The surface this binder covers is a mixed one, where stretches of helix meet the loops beside them. It offers greasy side chains, several small polar ones, an exposed lysine and a few open backbone positions that can take hydrogen bonds. The target is a stress-response A/B barrel domain-containing protein from the fungal group Talaromyces sect. Islandici, and the binder is a nanobody, a single antibody domain that makes contact mainly through its three CDR loops. Residues are numbered straight along each chain as shown, not by an antibody scheme.

Target sequence: MPIYHIVLFKLKEGAASEDKLKELATQAKGLIGTVPGLISLEANKPLASTAAAAQGYNAGLVAVLENEEALAGYTEKANNPTATKWREELVTESLVYDLVA

Starting nanobody: QVQLQESGGGLVQAGGSLRLSCTASGRTSSIVKMGWFRQAPGKEREFVATVILLLGIEDYADSVKGRFTISRDNAKNTVYLQMNSLKPEDTAVYYCAARLPEDVGEPGAFRYWGQGTQVTVSS

Folding the sequences together gives this model.
Amino acid sequence: MPIYHIVLFKLKEGAASEDKLKELATQAKGLIGTVPGLISLEANKPLASTAAAAQGYNAGLVAVLENEEALAGYTEKANNPTATKWREELVTESLVYDLVA
Amino acid sequence: QVQLQESGGGLVQAGGSLRLSCTASGRTSSIVKMGWFRQAPGKEREFVATVILLLGIEDYADSVKGRFTISRDNAKNTVYLQMNSLKPEDTAVYYCAARLPEDVGEPGAFRYWGQGTQVTVSS
Repeated sequence: MPIYHIVLFKLKEGAASEDKLKELATQAKGLIGTVPGLISLEANKPLASTAAAAQGYNAGLVAVLENEEALAGYTEKANNPTATKWREELVTESLVYDLVA
Repeated sequence: QVQLQESGGGLVQAGGSLRLSCTASGRTSSIVKMGWFRQAPGKEREFVATVILLLGIEDYADSVKGRFTISRDNAKNTVYLQMNSLKPEDTAVYYCAARLPEDVGEPGAFRYWGQGTQVTVSS
């Protein structure tokens, strides 16, 4: 009963270079092996061929967690002051949508 | 390739404090996570603390929570381990480690290691 933790972002125009955004996405994968029960994490910009349907969301992630306890641990780690400051600097809107598989 | 240099080890009385430093050189912009491990004589190397460098996400072994704090200065490519309330069982060689994105083998695996710095806590 894994949980697919889906977060879509609307990033502020010009707040960070594409290279910086890739660096941050890569850093987020460092949570694998840090958060118990985090199975996988992918973060990227929308697929170009379907981006017109993304309604302005221009970044996103999917984290796969073993269960709700793992999701809670992930959330605690992700809400640290440094990560919060990055979200405040870069993000105007976000949408969180958790699926149970 | 990444090279790691530890410093700050030494002898301290129980209850005392030390601050370890680890400076990275080489291909440092690719480093995702840095951390500290330790090995006492006759024991296996054990995890102490890590930090994900840009996100500031920290992780600690239960045995050091509340006593040790990992921090980083990304401009200097340096991480620190502030060790407070030291106990004789903290005596070990402390190793700095770094993980790059290409190090995707076992979760939490680190490819690059320093030479180690000795910490000795006397009672």

Everything here is computed: the structures are predicted, the outcomes are judged from those predictions, and nothing was measured in a laboratory.

In the starting model, CDR2 covers most ground. The binder's L54 sits against the target's E23, L24 and Q27, L55 lies over Q27 and A28, I57 touches L31 and K77, and D59 forms a salt bridge with K77. From CDR1, the side chain of K33 hydrogen-bonds to T34 and to the backbone of G30. CDR3 adds P101, resting on T26.

The first variant was P101L, in CDR3. It is predicted to bind worse, so the starting design stayed the current lead. The proline had made a small contact with the target's T26, while the model could not place the leucine with any certainty. Leucine is larger and more flexible than proline, which may suit this small contact poorly.

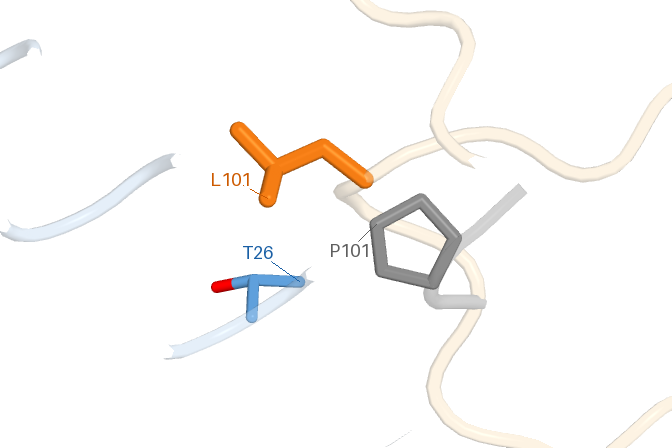
P101L in CDR3, with the old side chain in gray, the new one in orange and the target's T26 in blue. These views use one predicted model apiece and draw its polar contacts as dashes; the discussion ignores those that don't recur across predictions.

Next came K33N, in CDR1. Predicted affinity rose by a large margin, and N33 was carried forward. The lysine's side chain had bonded to T34 and to the backbone of G30; the asparagine keeps only the T34 bond. The gains lie around it: the binder's R99 now hydrogen-bonds to the backbone of G30 and I32, and I52 reaches T34. A likely reason is that a shorter, uncharged residue leaves room for the positively charged arginine.

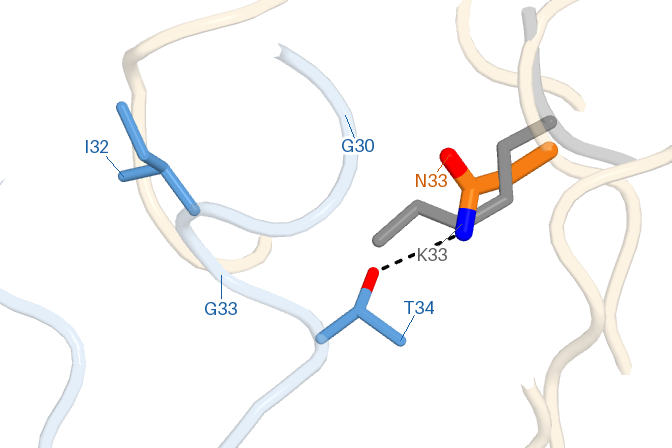
K33N in CDR1, beside the target's G30, I32, G33 and T34.

The following variant joined two replacements, L55H in CDR2 and G105F in CDR3. Computed binding went down sharply, and the lead was kept. L55 had covered Q27 and A28 while its backbone bonded to N80 and A83; G105 had only come near I32. Neither new side chain received a trustworthy position. Histidine is more polar than leucine and phenylalanine far bulkier than glycine, so either could be at fault, and this pair cannot say which.

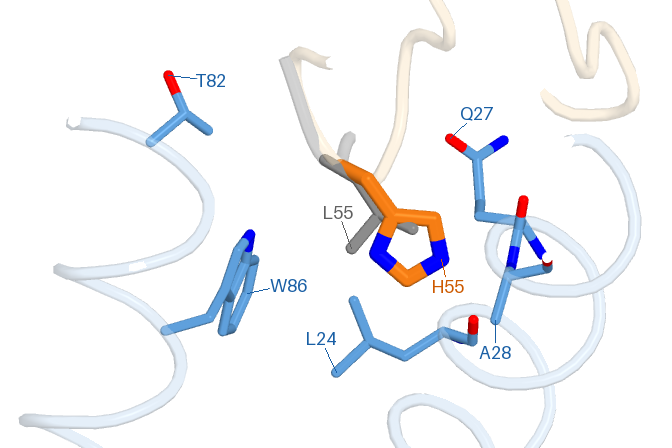
L55H, laid onto the earlier design's pose, near the target's L24, Q27, A28, T82 and W86.

D59N then changed the end of CDR2. It is a poorer predicted binder, and D59 stayed. The aspartate had paired its negative charge with the target's K77 and also touched T34 and P36. The asparagine still hydrogen-bonds to K77 and to the backbone of T34, but N33 loses its bond to T34 and I52 its contact there. The lost charge pairing probably costs more than the new bonds return.

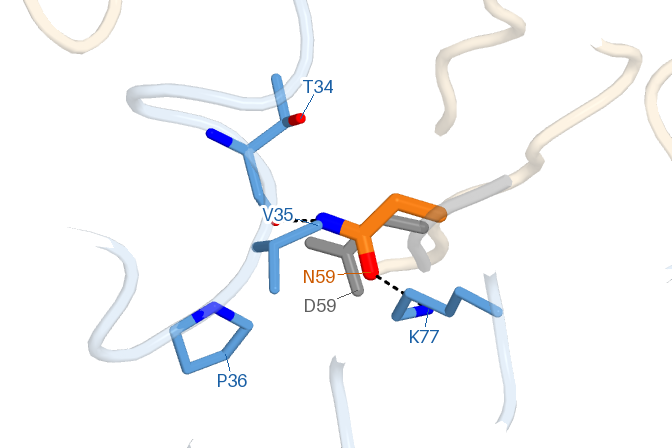
D59N in CDR2, facing the target's T34, V35, P36 and K77.

L55I, tested by itself, swapped one greasy side chain for another of the same size. Even so, predicted affinity fell far below that of the current lead, which was left unchanged. Leucine's contacts with Q27 and A28, and its backbone bonds to N80 and A83, gave way to a residue the model could not settle. As greasiness and size barely differ, the altered branching of the side chain is the likeliest cause.

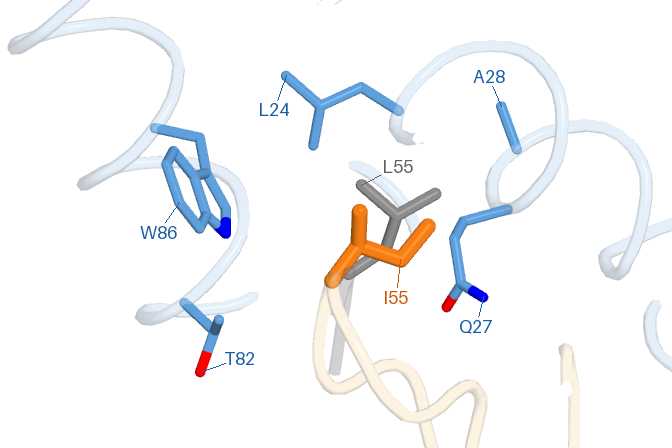
L55I in CDR2, near the target's L24, Q27, A28, T82 and W86.

R99Y and P101A came together in CDR3. The pair comes out far behind in the prediction and was dropped. R99 had bonded to T34 and to the backbone of G30 and I32, whereas Y99 merely comes close to G30. A101 keeps only a trace of the proline's contact with T26, and I52 no longer touches T34. Losing the charged, bond-rich arginine may well be the heavier blow, though the pair alone does not prove it.

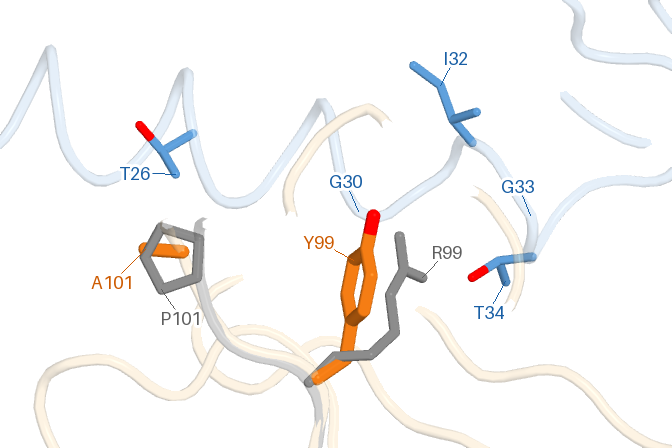
R99Y and P101A in CDR3, with the target's T26, G30, I32, G33 and T34.

D59W put a large aromatic residue where the aspartate had been. It is predicted to bind worse, so the lead again kept D59. The tryptophan lies against T34, P36 and K77, more surface than before, yet the salt bridge with K77 is gone, as are N33's bond to T34 and I52's contact with it. Here too, added contact does not seem to make up for the missing negative charge.

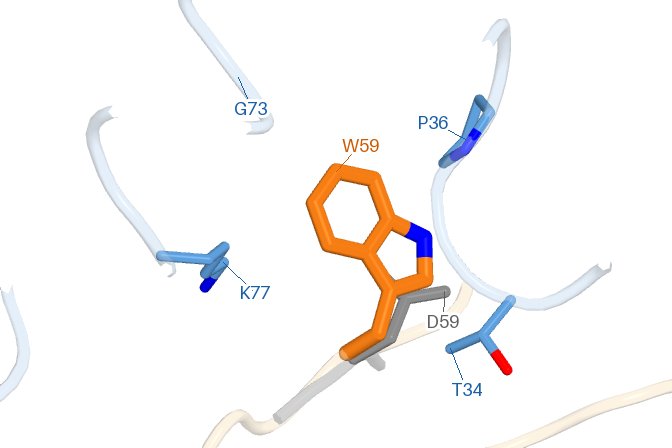
D59W in CDR2, against the target's T34, P36, G73 and K77.

With I52V, a CDR2 side chain became one carbon smaller. This variant comes out ahead in the prediction, and V52 joined the lead. Valine touches the same four target residues as isoleucine did: Q27, G30, L31 and T34. Around it, the binder's V32 and N33 now press on G30, and T50 meets T34. The slimmer side chain may let its neighbors sit closer to the target.

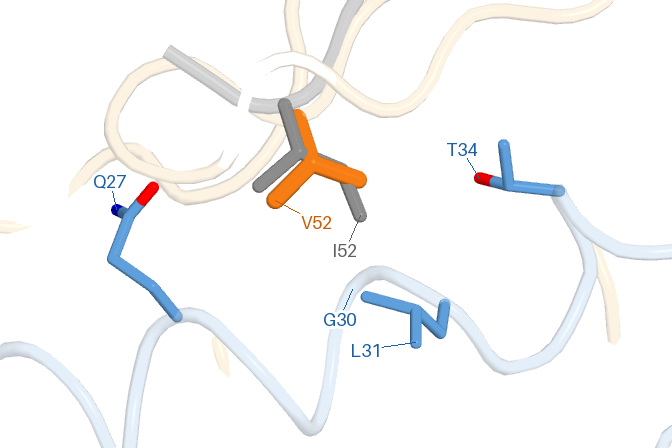
I52V in CDR2, over the target's Q27, G30, L31 and T34.

V32Q in CDR1 was combined with I57N in CDR2. Computed binding dropped heavily, and neither replacement was kept. V32 had nestled against T26, Q27 and G30, and I57 against L31 and K77; the model was unsure where to put either substitute. Both edits exchange a greasy side chain for a polar one, a plausible reason for the loss, but how the blame divides is unknown.

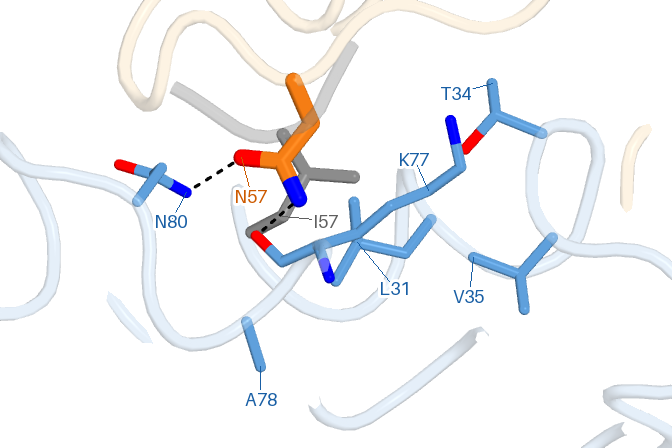
I57N in CDR2, near the target's L31, T34, V35, K77, A78 and N80.

N33D and I57L were also tried as a pair. The result is a much poorer predicted binder, and the lead did not move. N33 had bonded to T34 and to the backbone of G30, while I57 had touched L31 and K77. Both replacements ended without a dependable position. The aspartate brings a negative charge into the N33 site and the leucine a different shape at 57; either might do harm, and the two cannot be separated here.

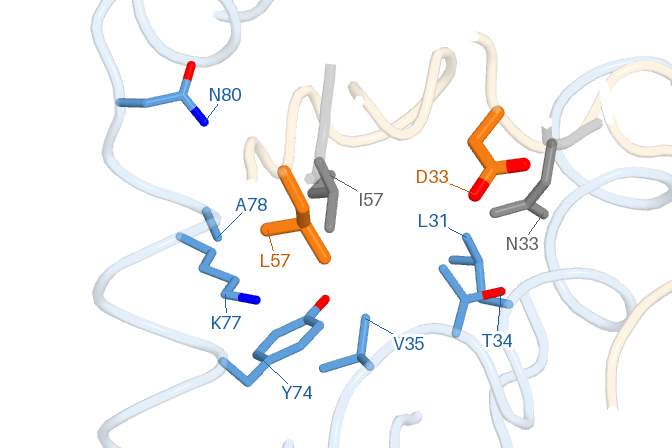
N33D and I57L, with the target's L31, T34, V35, Y74, K77, A78 and N80.

R99N tested the arginine position by itself. Predicted affinity collapsed relative to the current lead, so R99 remained. All three of the arginine's hydrogen bonds, to T34 and to the backbone of G30 and I32, disappeared, and the asparagine found no lasting partner on the target. V32 also let go of T26 and G30, while V104 moved its contact from I32 to G30. Asparagine is polar but shorter and uncharged, and probably cannot do the arginine's work.

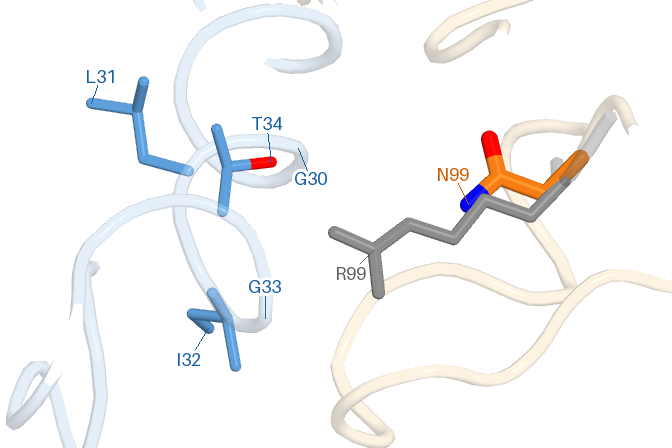
R99N in CDR3, beside the target's G30, L31, I32, G33 and T34.

V32A and R99G trimmed two side chains at once. The pair is predicted to bind far worse and was set aside. V32's contacts with T26, Q27 and G30 and R99's hydrogen bonds had no reliable replacement in the model. Glycine has no side chain with which to bond, so the change at 99 fits the loss seen with R99N; how much the smaller alanine adds is unclear.

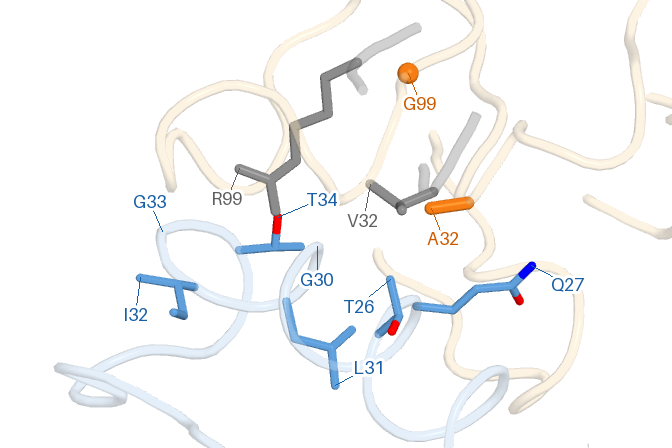
V32A and R99G, near the target's T26, Q27, G30, L31, I32, G33 and T34.

I57V in CDR2 was paired with P101A in CDR3. Predicted affinity rose, and both replacements entered the lead. V57 holds the same two contacts as the isoleucine, L31 and K77, with a slightly smaller side chain. A101 gives up most of the proline's touch on T26. The contacts do not show where the gain comes from, nor which of the two edits supplies it.

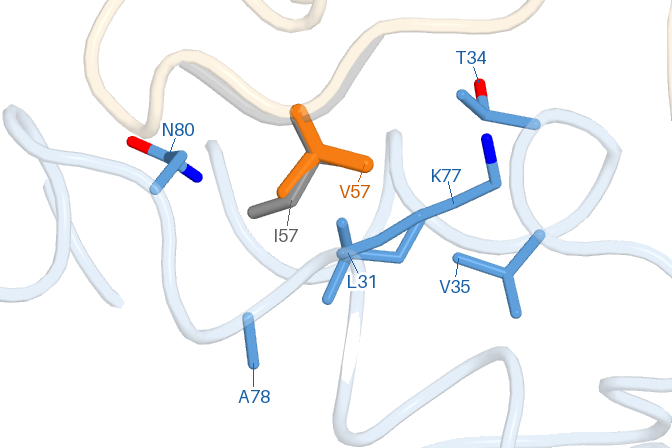
I57V in CDR2, by the target's L31, T34, V35, K77, A78 and N80.

V52R and G56R placed two arginines in CDR2. Computed binding went down steeply, and the lead kept V52 and G56. The valine had been lying on Q27, G30, L31 and T34, and the glycine had passed close to N80 and T82; neither arginine was placed with confidence. Long, charged side chains are a poor match for a snug, greasy contact like that of V52, though the share owed to each is not resolved.

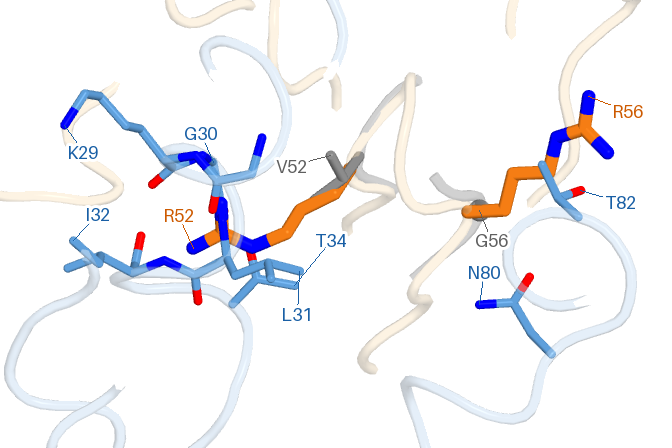
V52R and G56R, laid onto the earlier design's pose, with the target's A28, K29, G30, L31, I32, T34, N80 and T82.

G56K tried a single long, positive side chain at the glycine. It is a poorer predicted binder and was not adopted. The lysine does gain a contact with T82, but the binder's framework residue R72 loses its hydrogen bond to that same threonine. The newcomer may simply crowd out an arginine that was already using the spot.

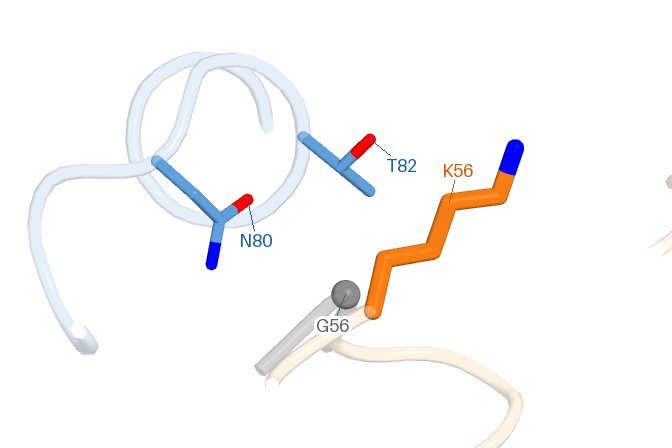
G56K in CDR2, near the target's N80 and T82.

V32L enlarged the greasy side chain in CDR1. It comes out behind in the prediction, and V32 was retained. The leucine keeps valine's contacts with T26, Q27 and G30 and even adds K29, so the contact list does not explain the drop. The extra bulk may fit less comfortably in the same space.

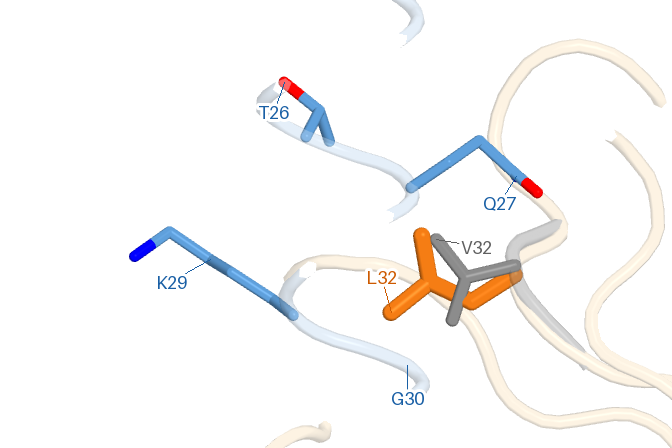
V32L in CDR1, against the target's T26, Q27, K29 and G30.

N33A removed the polar group from the asparagine. Predicted affinity fell, and N33 stayed in place. Its bond to T34 and its contact with G30 vanished, and the alanine makes no stable contact of its own. Nearby, I31 loses its backbone bond to Q27 and V32 its hold on T26 and G30, while D59 gains P36 and V104 gains G30. Alanine cannot form the side-chain hydrogen bond, which probably explains at least part of the loss.

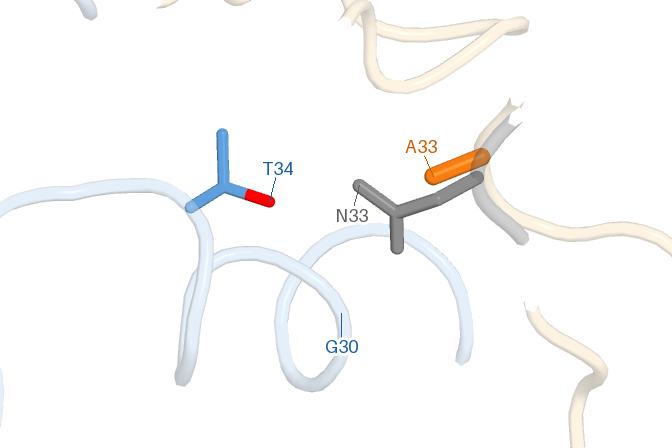
N33A in CDR1, beside the target's G30 and T34.

G108S altered a CDR3 residue that lies away from the target. Predicted affinity was essentially unchanged, and the serine was not carried forward. Neither glycine nor serine touches the target, which fits the flat result. T50's contact with T34 dropped out of the model, with no clear effect.

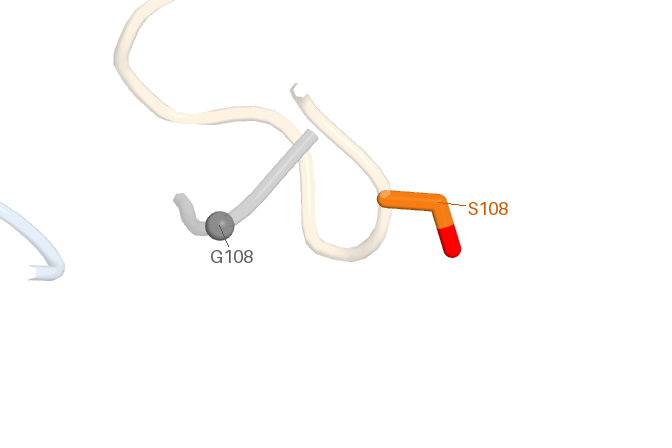
G108S in CDR3, with the old binder laid onto the new pose and no target residue close enough to draw.

The best design overall is therefore the lead set by I57V + P101A, which carries K33N, I52V, I57V and P101A together. It is predicted to bind far better than the starting nanobody.

Best design: QVQLQESGGGLVQAGGSLRLSCTASGRTSSIVNMGWFRQAPGKEREFVATVVLLLGVEDYADSVKGRFTISRDNAKNTVYLQMNSLKPEDTAVYYCAARLAEDVGEPGAFRYWGQGTQVTVSS

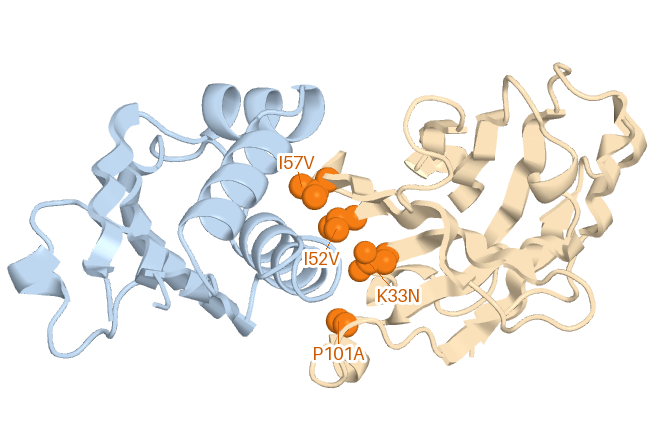
The whole complex, with the target in pale blue, the binder in pale orange and the side chains that differ from the start as orange spheres.

What does this target want from a binder? The predictions favor a compact, greasy CDR2 over the target's Q27, A28, G30 and L31. Position 55 wants leucine specifically, since even isoleucine was costly. Position 52 favors valine over isoleucine. Position 57 seems to accept valine, while leucine and asparagine appeared only in losing pairs, so their own effects remain open. L54 touches several target residues but was never varied.

Polar and charged groups matter at a few defined points. Position 59 needs a negative charge facing the target's K77; neither a neutral look-alike nor a large aromatic replaced it. Position 99 needs arginine, whose side chain reaches the backbone of G30 and I32. Position 33 favors asparagine, small and able to hydrogen-bond with T34, over both lysine and alanine.

Beside these, the predictions favor valine at 32 over the larger leucine, with smaller or polar choices tested only in pairs. They favor glycine at 56, where a lysine displaced R72's bond to T82. At 101 leucine did worse than proline, while alanine is acceptable at least alongside V57. The things to avoid are extra bulk in the snug spots, long positive side chains in the middle of CDR2, and any trade of the K77 salt bridge or the R99 hydrogen bonds for mere added surface.